Fitting a nanobody to an S4 domain protein

A surface made of short strands and loops poses a mixed chemical problem. A partner has to cover valines, leucines and prolines without crowding them, while satisfying the polar side chains and exposed backbone in between. Here that surface belongs to an RNA-binding S4 domain-containing protein from Aestuariivirga, and the binder is a nanobody of 114 residues. All structures and outcomes below are computed, and none has been checked by experiment.

Target sequence: MDKWLVYARFVKHRSTATELVENGLVRLNSQRITKPAHALKPGDILTLNLPREVRVIRVLGEAEKRGPATQAQQLYEDLAPQPSHASAPENLGA

Starting nanobody: DVQLQESGGGLVQAGGSLRLSCAASGSILDLNLMGWWRQAPGKEREFVARIAIFGISQLADSVKGRFTISIDSAENTLALQMNRLKPEDTAVYYCFAVDRTQYWGQGTQVTVSS

Folding the sequences together gives this model.
Amino acid sequence: MDKWLVYARFVKHRSTATELVENGLVRLNSQRITKPAHALKPGDILTLNLPREVRVIRVLGEAEKRGPATQAQQLYEDLAPQPSHASAPENLGA
Amino acid sequence: DVQLQESGGGLVQAGGSLRLSCAASGSILDLNLMGWWRQAPGKEREFVARIAIFGISQLADSVKGRFTISIDSAENTLALQMNRLKPEDTAVYYCFAVDRTQYWGQGTQVTVSS
């Protein structure tokens, strides 16, 4: 999970992803998960409590590295109504 | 399938307050996200506020400091407390919810007179 959050560009650093999960700020299929290494699979639904926004996403795929934003967007689908048109992979102010 | 019903809309003078409620047909605790959007006549629907279940809330910049979003698990409702209302807040307010799909209420009218 923690690496995936970095590769999908929700956070910049793995340590930030680890803290997010360990602090109970991530829910997987409506259940709070606290283990950063928890496995993800396509079809899983994540609720992410980020510093400036909340995201609800469906996992679409995996990656082996943190690529450009366009590749990161292929890893997930936004499930919530979007606040604006500028919904490239979100600002990862972490 | 989740059904949402808004209540608490009405007419209020500028500077006044209103509290909107949104009742859900199933347990709110089984959802991922709830929130509010609004639509004024002749305008596109605009984000107001959202809250992750057991998580953080997010408000639009135009309502920060005036509106508060909350979940009342005992009443199984989503609430929007609207303070210091302005004529620009006049709109139909829609409740939404997300589990694996999006659900929308029918809306409640809020009218703020000057």

Residues are numbered sequentially along each chain, without an antibody numbering scheme. In the starting model, the binder's CDR1 loop lies against target S30, T47, V54 and V56, and CDR2 meets target R27, N49, E53 and V54. CDR3 reaches target I45, V56 and R58 and, with several framework residues, cradles the target stretch from L79 to P83. Every mutation is in the binder. Each variant is built on and compared with the reference, meaning the best design so far.

1. G55L, F96N and D99S together have a predicted consequence for complex formation: a loss. The variant cannot be placed on the target with confidence. In the reference, binder F96 in CDR3 rests against target P81, while G55 in CDR2 only grazes target N49, and D99 in CDR3 only grazes target I45 and L79. Asparagine is a poor substitute for an aromatic ring beside proline, and leucine restricts the backbone more than glycine does. Either could matter, but the three mutations cannot be separated here, and none is kept.

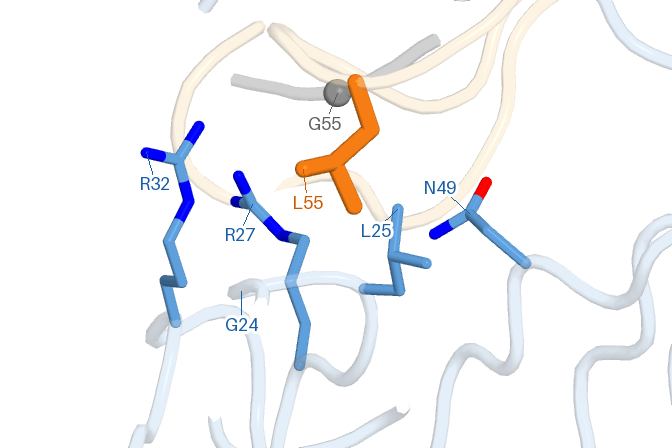
G55L is shown with target G24, L25, R27, R32 and N49, with the old side chain gray, the new one orange and target residues blue, as in all the close-ups. Dashes in these pictures mark polar contacts in a single prediction; the text follows the consensus of the predictions, so the two can differ.

2. If F54Y is made, predicted binding to the target is comparable. Binder F54 in CDR2 lies against target R27, and tyrosine does the same. Both offer a flat ring to the arginine side chain, and the added hydroxyl finds no evident partner. The reference keeps phenylalanine.

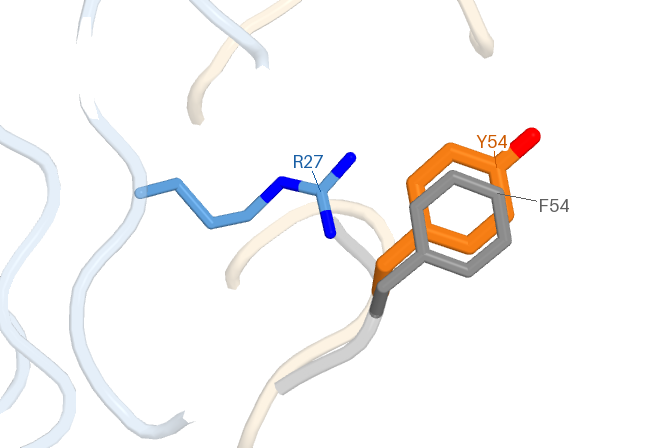
F54Y is shown beside target R27.

3. If we introduce R50S, what we see in the model is looser binding. Binder R50 in CDR2 hydrogen-bonds to the backbone of target V54 and P81 and also leans on V54, bridging two separate parts of the site. With serine, no reliable complex emerges. Serine can form hydrogen bonds too, but it is probably far too short to span this gap. R50 stays.

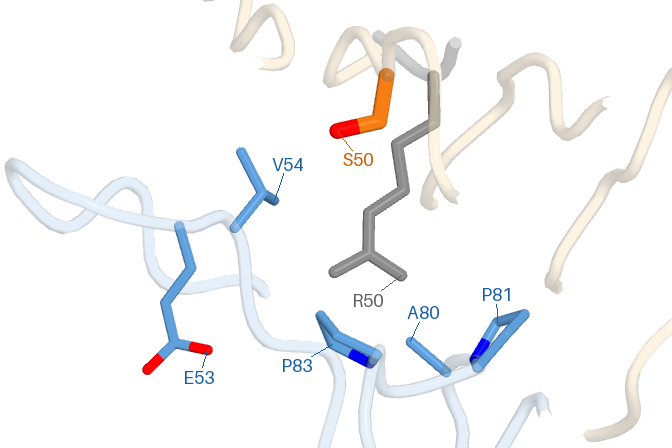
R50S is shown with target E53, V54, A80, P81 and P83.

4. Introducing D99G is expected to leave binding to the target about intact. Aspartate and glycine at this CDR3 position both make only glancing contact with target I45 and L79. Elsewhere, binder Q58 gains a hydrogen bond to the backbone of target R52, and binder N32 loses one to target S30. The acidic side chain appears dispensable, but removing it brings no clear benefit, so the reference is unchanged.

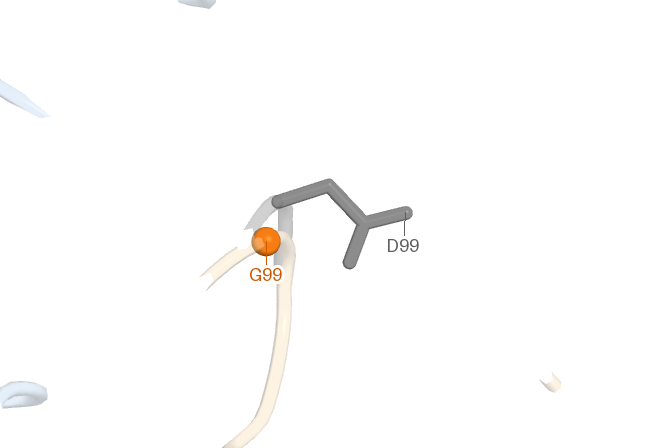
D99G is shown, with no target residue near enough to be drawn.

5. Modeling suggests that, upon L33W, the binder loses much of its affinity for the target. Binder L33 in CDR1 nestles against target V54 and V56, a good match of aliphatic side chains. The tryptophan variant has no trustworthy placement. Tryptophan is also hydrophobic, so the likely trouble is shape: its broad, rigid rings may not fit where leucine does. L33 is retained.

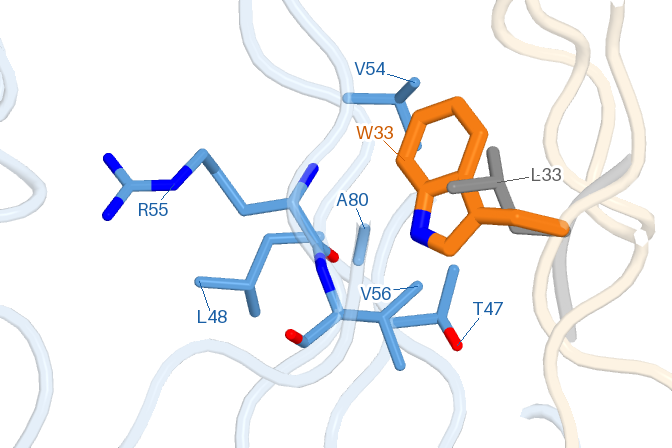
L33W, overlaid on the earlier design's pose, is shown with target T47, L48, V54, R55, V56 and A80.

6. For F96A, the computed consequence for complex formation is a large loss. Alanine removes the ring that binder F96 presents to target P81, and the model no longer settles on a binding arrangement. Aromatic faces pair well with proline rings, and the binder's W37 and W104, also touching P81, apparently cannot compensate. This makes F96N a plausible contributor to the result of variant 1. F96 stays.

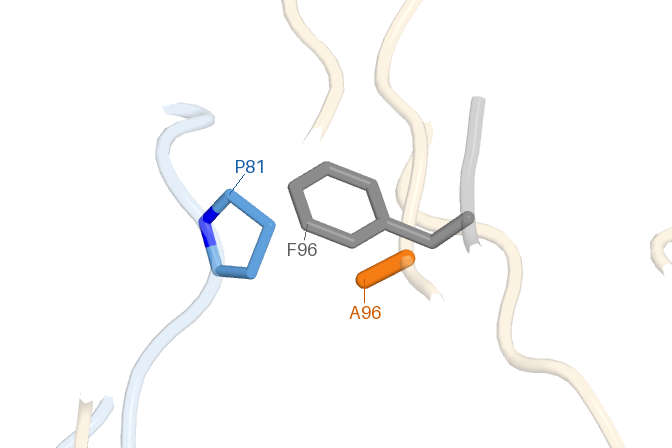
F96A is shown beside target P81.

7. If V98Y is made, predicted binding is much poorer. Binder V98 in CDR3 sits among target V56, L79 and A80, where a strand meets the proline-containing stretch. With tyrosine, the position of the binder becomes uncertain. A compact side chain seems to suit this junction, whereas a long ring with a polar tip may push the surfaces apart. Valine is kept.

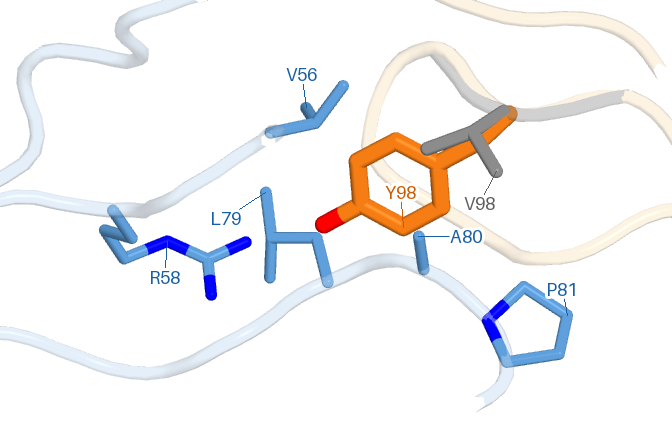
V98Y, overlaid on the earlier design's pose, is shown with target V56, R58, L79, A80 and P81.

8. If we introduce L33S, I53T and F54L, the model shows far looser binding. No dependable complex is found. In the reference, binder L33 covers target V54 and V56, while in CDR2 I53 brushes target R27 and F54 rests against it. Serine gives up the nonpolar surface at 33, threonine makes 53 more polar, and leucine removes the ring at 54. The loss belongs to the set as a whole, and all three are dropped.

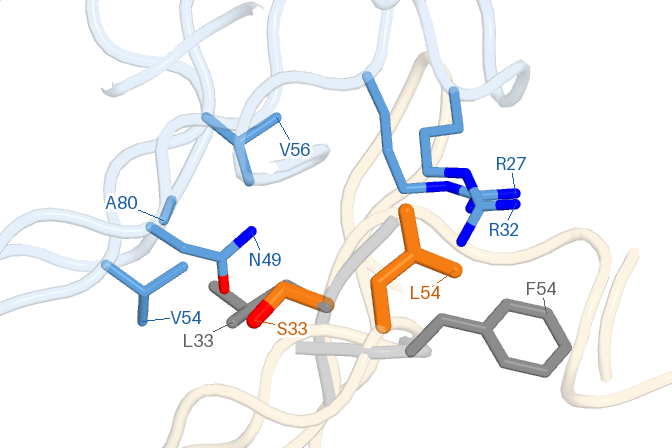
L33S and F54L, overlaid on the earlier design's pose, are shown with target R27, R32, N49, V54, V56 and A80.

9. Introducing D99L is predicted to raise binding to the target. Leucine, like the aspartate before it, only skims target I45 and L79, so the contacts do not explain the gain. Loss of the charge is unlikely to be the whole reason, since glycine made no difference. Leucine might suit the nonpolar surroundings or influence the shape of CDR3, but that is conjecture. This variant becomes the reference.

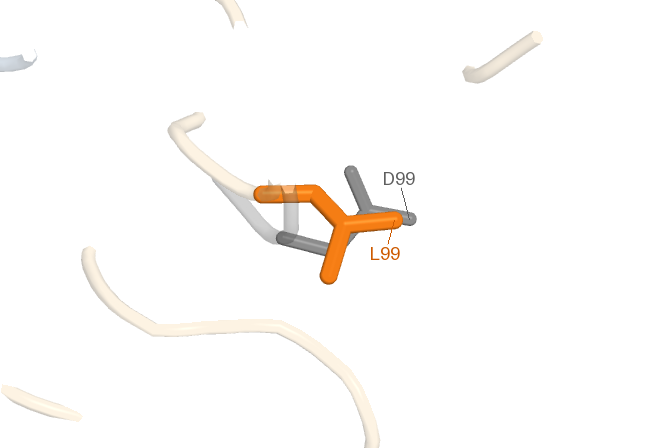
D99L is shown, with no target residue within drawing range.

10. Modeling suggests that, upon N32L, I53D and L99I, the binder loses a great deal of affinity. The variant has no convincing placement. Binder N32 in CDR1 hydrogen-bonds to target S30 and touches target V56, and a leucine side chain cannot make that bond. Binder I53 and L99 have only marginal contacts, with target R27 and with target I45 and L79 respectively. An aspartate near R27 looks attractive on paper, but any benefit is invisible in this combination. No single mutation can be blamed, and the reference stands.

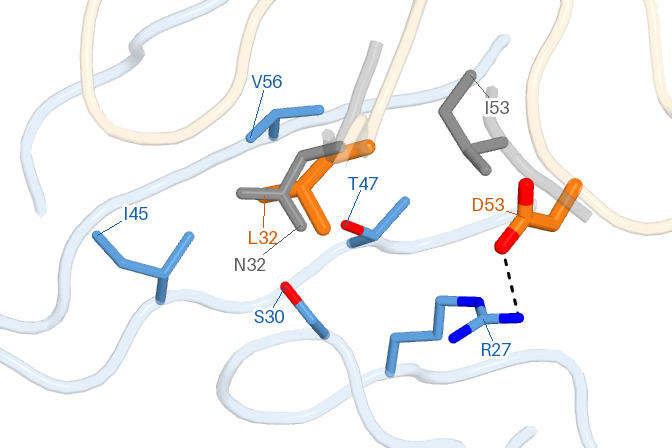
N32L and I53D are shown with target R27, S30, I45, T47 and V56.

11. L29S, I56R and S57T together have a predicted consequence for complex formation: a gain. Binder positions 29 in CDR1 and 57 in CDR2 have no persistent target contact before or after. Binder I56 in CDR2 lies against target N49 and E53 and hydrogen-bonds to N49 through its own backbone. Arginine also bonds to N49, adds hydrogen bonds to the backbone of target L50, P51 and R52, and lies along target E53 and V54. Its long side chain ends in a group rich in hydrogen-bond donors, well suited to a loop's exposed carbonyls.

The rest of the interface adjusts. Binder D30 gains a backbone hydrogen bond to target S30, binder N32 bonds to target T47, and binder L33 reaches target A80. Meanwhile, binder L33 and R50 lose their packing against target V54, and binder Q58 leaves target E53. R56 is the likeliest source of the gain, though this variant alone cannot establish that. All three mutations enter the reference.

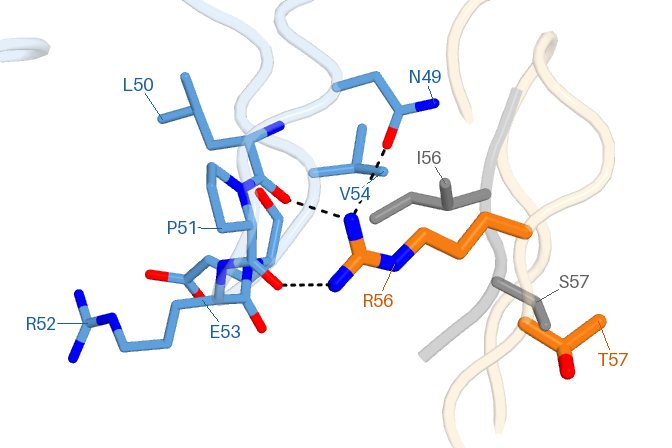
I56R and S57T are shown with target N49, L50, P51, R52, E53 and V54.

12. If R56I is made, binding is expected to be much poorer. This reversion leaves S29 and T57 in place, so it isolates position 56. Isoleucine touches target N49, E53 and V54 and has a backbone hydrogen bond to N49, but the bonds to target L50, P51 and R52 disappear. Binder L33 and R50 return to target V54, and binder Q58 to target E53. In exchange, binder L33, I53 and F54 lose contact with target A80, R27 and L25 respectively. The recovered packing evidently does not make up for the arginine, which stays.

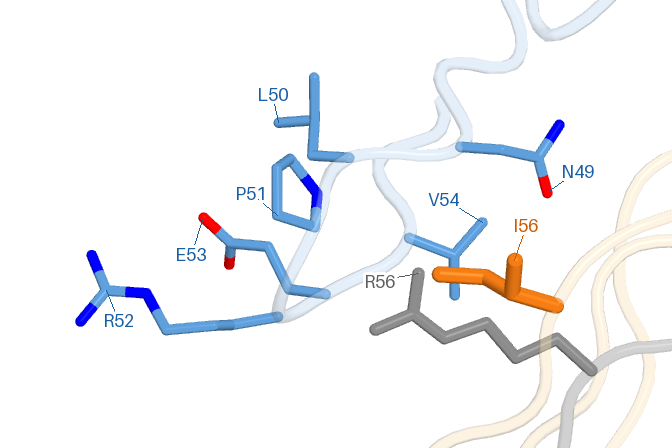
R56I is shown with target N49, L50, P51, R52, E53 and V54.

13. If we introduce R56L, we see much looser binding in the model. Leucine makes only slight contact with target N49, L50 and V54, and none of arginine's hydrogen bonds survives. Binder Q58 regains target E53, but binder R50 loses the salt bridge it makes to E53 in the reference, and binder F54 loses contact with target L25 and T47. R56 may therefore help hold its CDR2 neighbors in place as well as making its own bonds. The reference is unchanged.

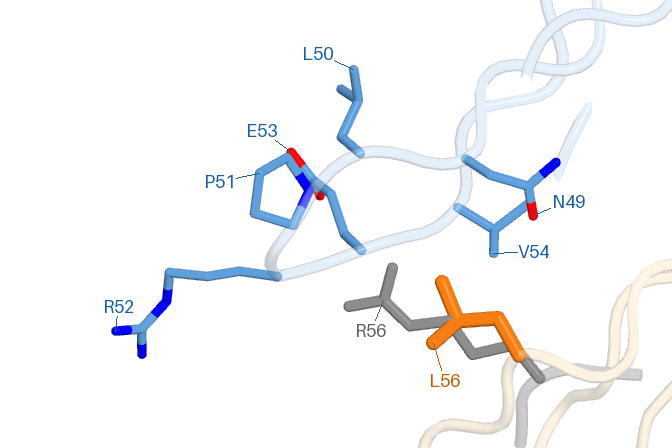
R56L is shown with target N49, L50, P51, R52, E53 and V54.

14. Introducing F54P is predicted to lower binding sharply. In the current reference, binder F54 is more extensively engaged than at the start, lying against target L25, V26, R27, T47, L48, N49 and V54. Proline merely grazes R27, and the binder shifts on the target. New contacts form, from the backbone of binder S29 and L31 to target R27 and from binder F47 to target P83. However, binder L33 leaves target A80, binder R50 loses its salt bridge to target E53, and binder R56 loses its bond to target N49. Proline both removes the aromatic ring and constrains the loop, and either effect could contribute. F54 is retained.

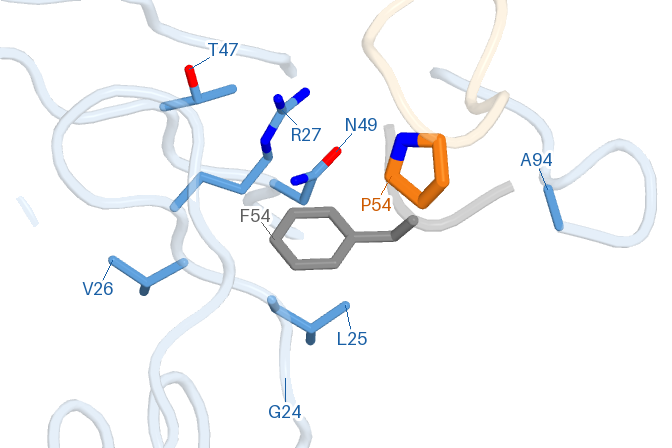
F54P is shown with target G24, L25, V26, R27, T47, N49 and A94.

15. Modeling suggests that, upon R56W, the binder loses much of its affinity. Tryptophan touches target V54 but makes none of arginine's hydrogen bonds to the target segment from N49 to R52. Binder R50 again loses its salt bridge to target E53, and binder F54 loses contact with target V54. Taken with isoleucine and leucine, this suggests that hydrophobic bulk cannot replace arginine's reach, charge and hydrogen bonding. R56 stays.

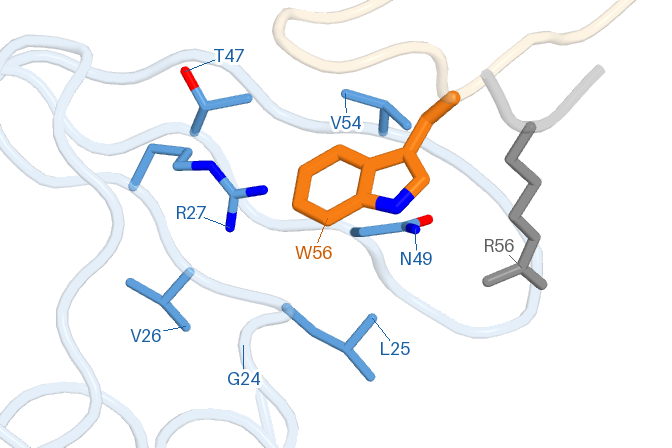
R56W is shown with target G24, L25, V26, R27, T47, N49 and V54.

16. For D30E, L33F and R100G, the computed consequence for complex formation is a large loss. The model cannot position this variant reliably. Binder D30 bonds to target S30 through its backbone, which glutamate could in principle preserve. Binder L33 touches target V56 and A80, where phenylalanine may fit poorly, as suspected for tryptophan. Binder R100 in CDR3 hydrogen-bonds to the backbone of target G43, lies against target I45, and bonds through its own backbone to target R58. Glycine removes that side chain and may loosen the loop. The individual effects are unresolved, and none of these mutations is kept.

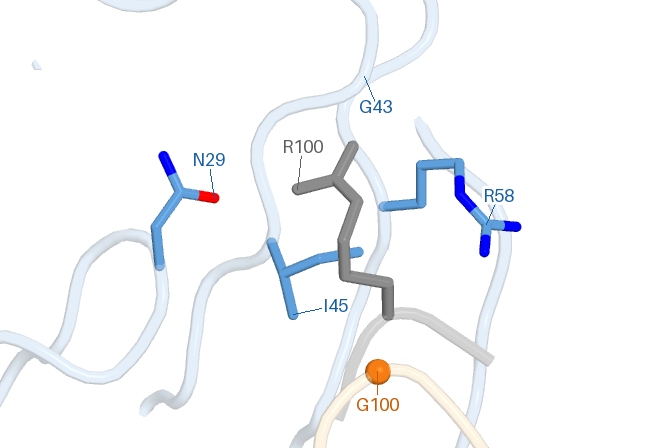
R100G is shown with target N29, G43, I45 and R58.

The best design overall is variant 11, which differs from the start by L29S, I56R, S57T and D99L. It is predicted to bind far better than the starting nanobody, although confidence in its modeled interface is only moderate.

Final nanobody: DVQLQESGGGLVQAGGSLRLSCAASGSISDLNLMGWWRQAPGKEREFVARIAIFGRTQLADSVKGRFTISIDSAENTLALQMNRLKPEDTAVYYCFAVLRTQYWGQGTQVTVSS

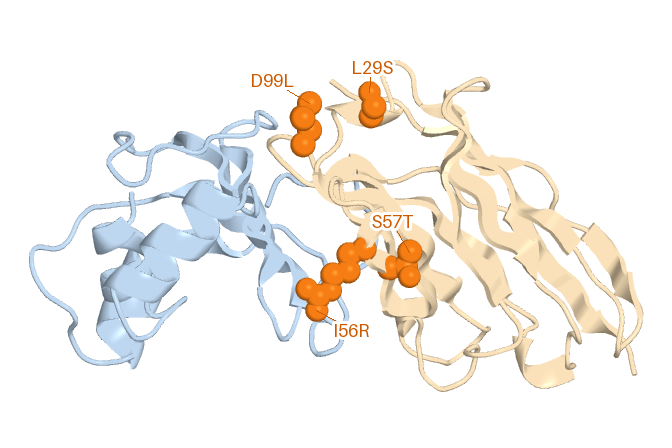
The whole final complex is shown with the target in pale blue, the binder in pale orange and the side chains that differ from the start as orange spheres.

For this target, the predictions favor long hydrogen-bond donors facing exposed backbone, combined with closely fitted nonpolar side chains. In CDR2, they favor arginine at binder 56 for the target segment from N49 to E53, and arginine at binder 50 for target E53 and the backbone of V54. Binder 54 is best served by a ring beside target R27 and the neighboring strands; tyrosine matches phenylalanine there, though it is tested only in the starting design. Binder F96, flanked by W37 and W104, supplies the aromatic surface for target P81. Around target V56, L79 and A80, the models prefer the modest aliphatic side chains of binder L33 and V98.

Leucine is favored at binder 99, for reasons the contacts leave open. Binder N32 and R100 make useful-looking hydrogen bonds, but they are only ever mutated alongside other residues, so the case for them is weaker. The predictions argue against large aromatics at binder 33 and 98, short side chains at 50 and 96, proline at 54, and hydrophobic replacements for the arginine at 56.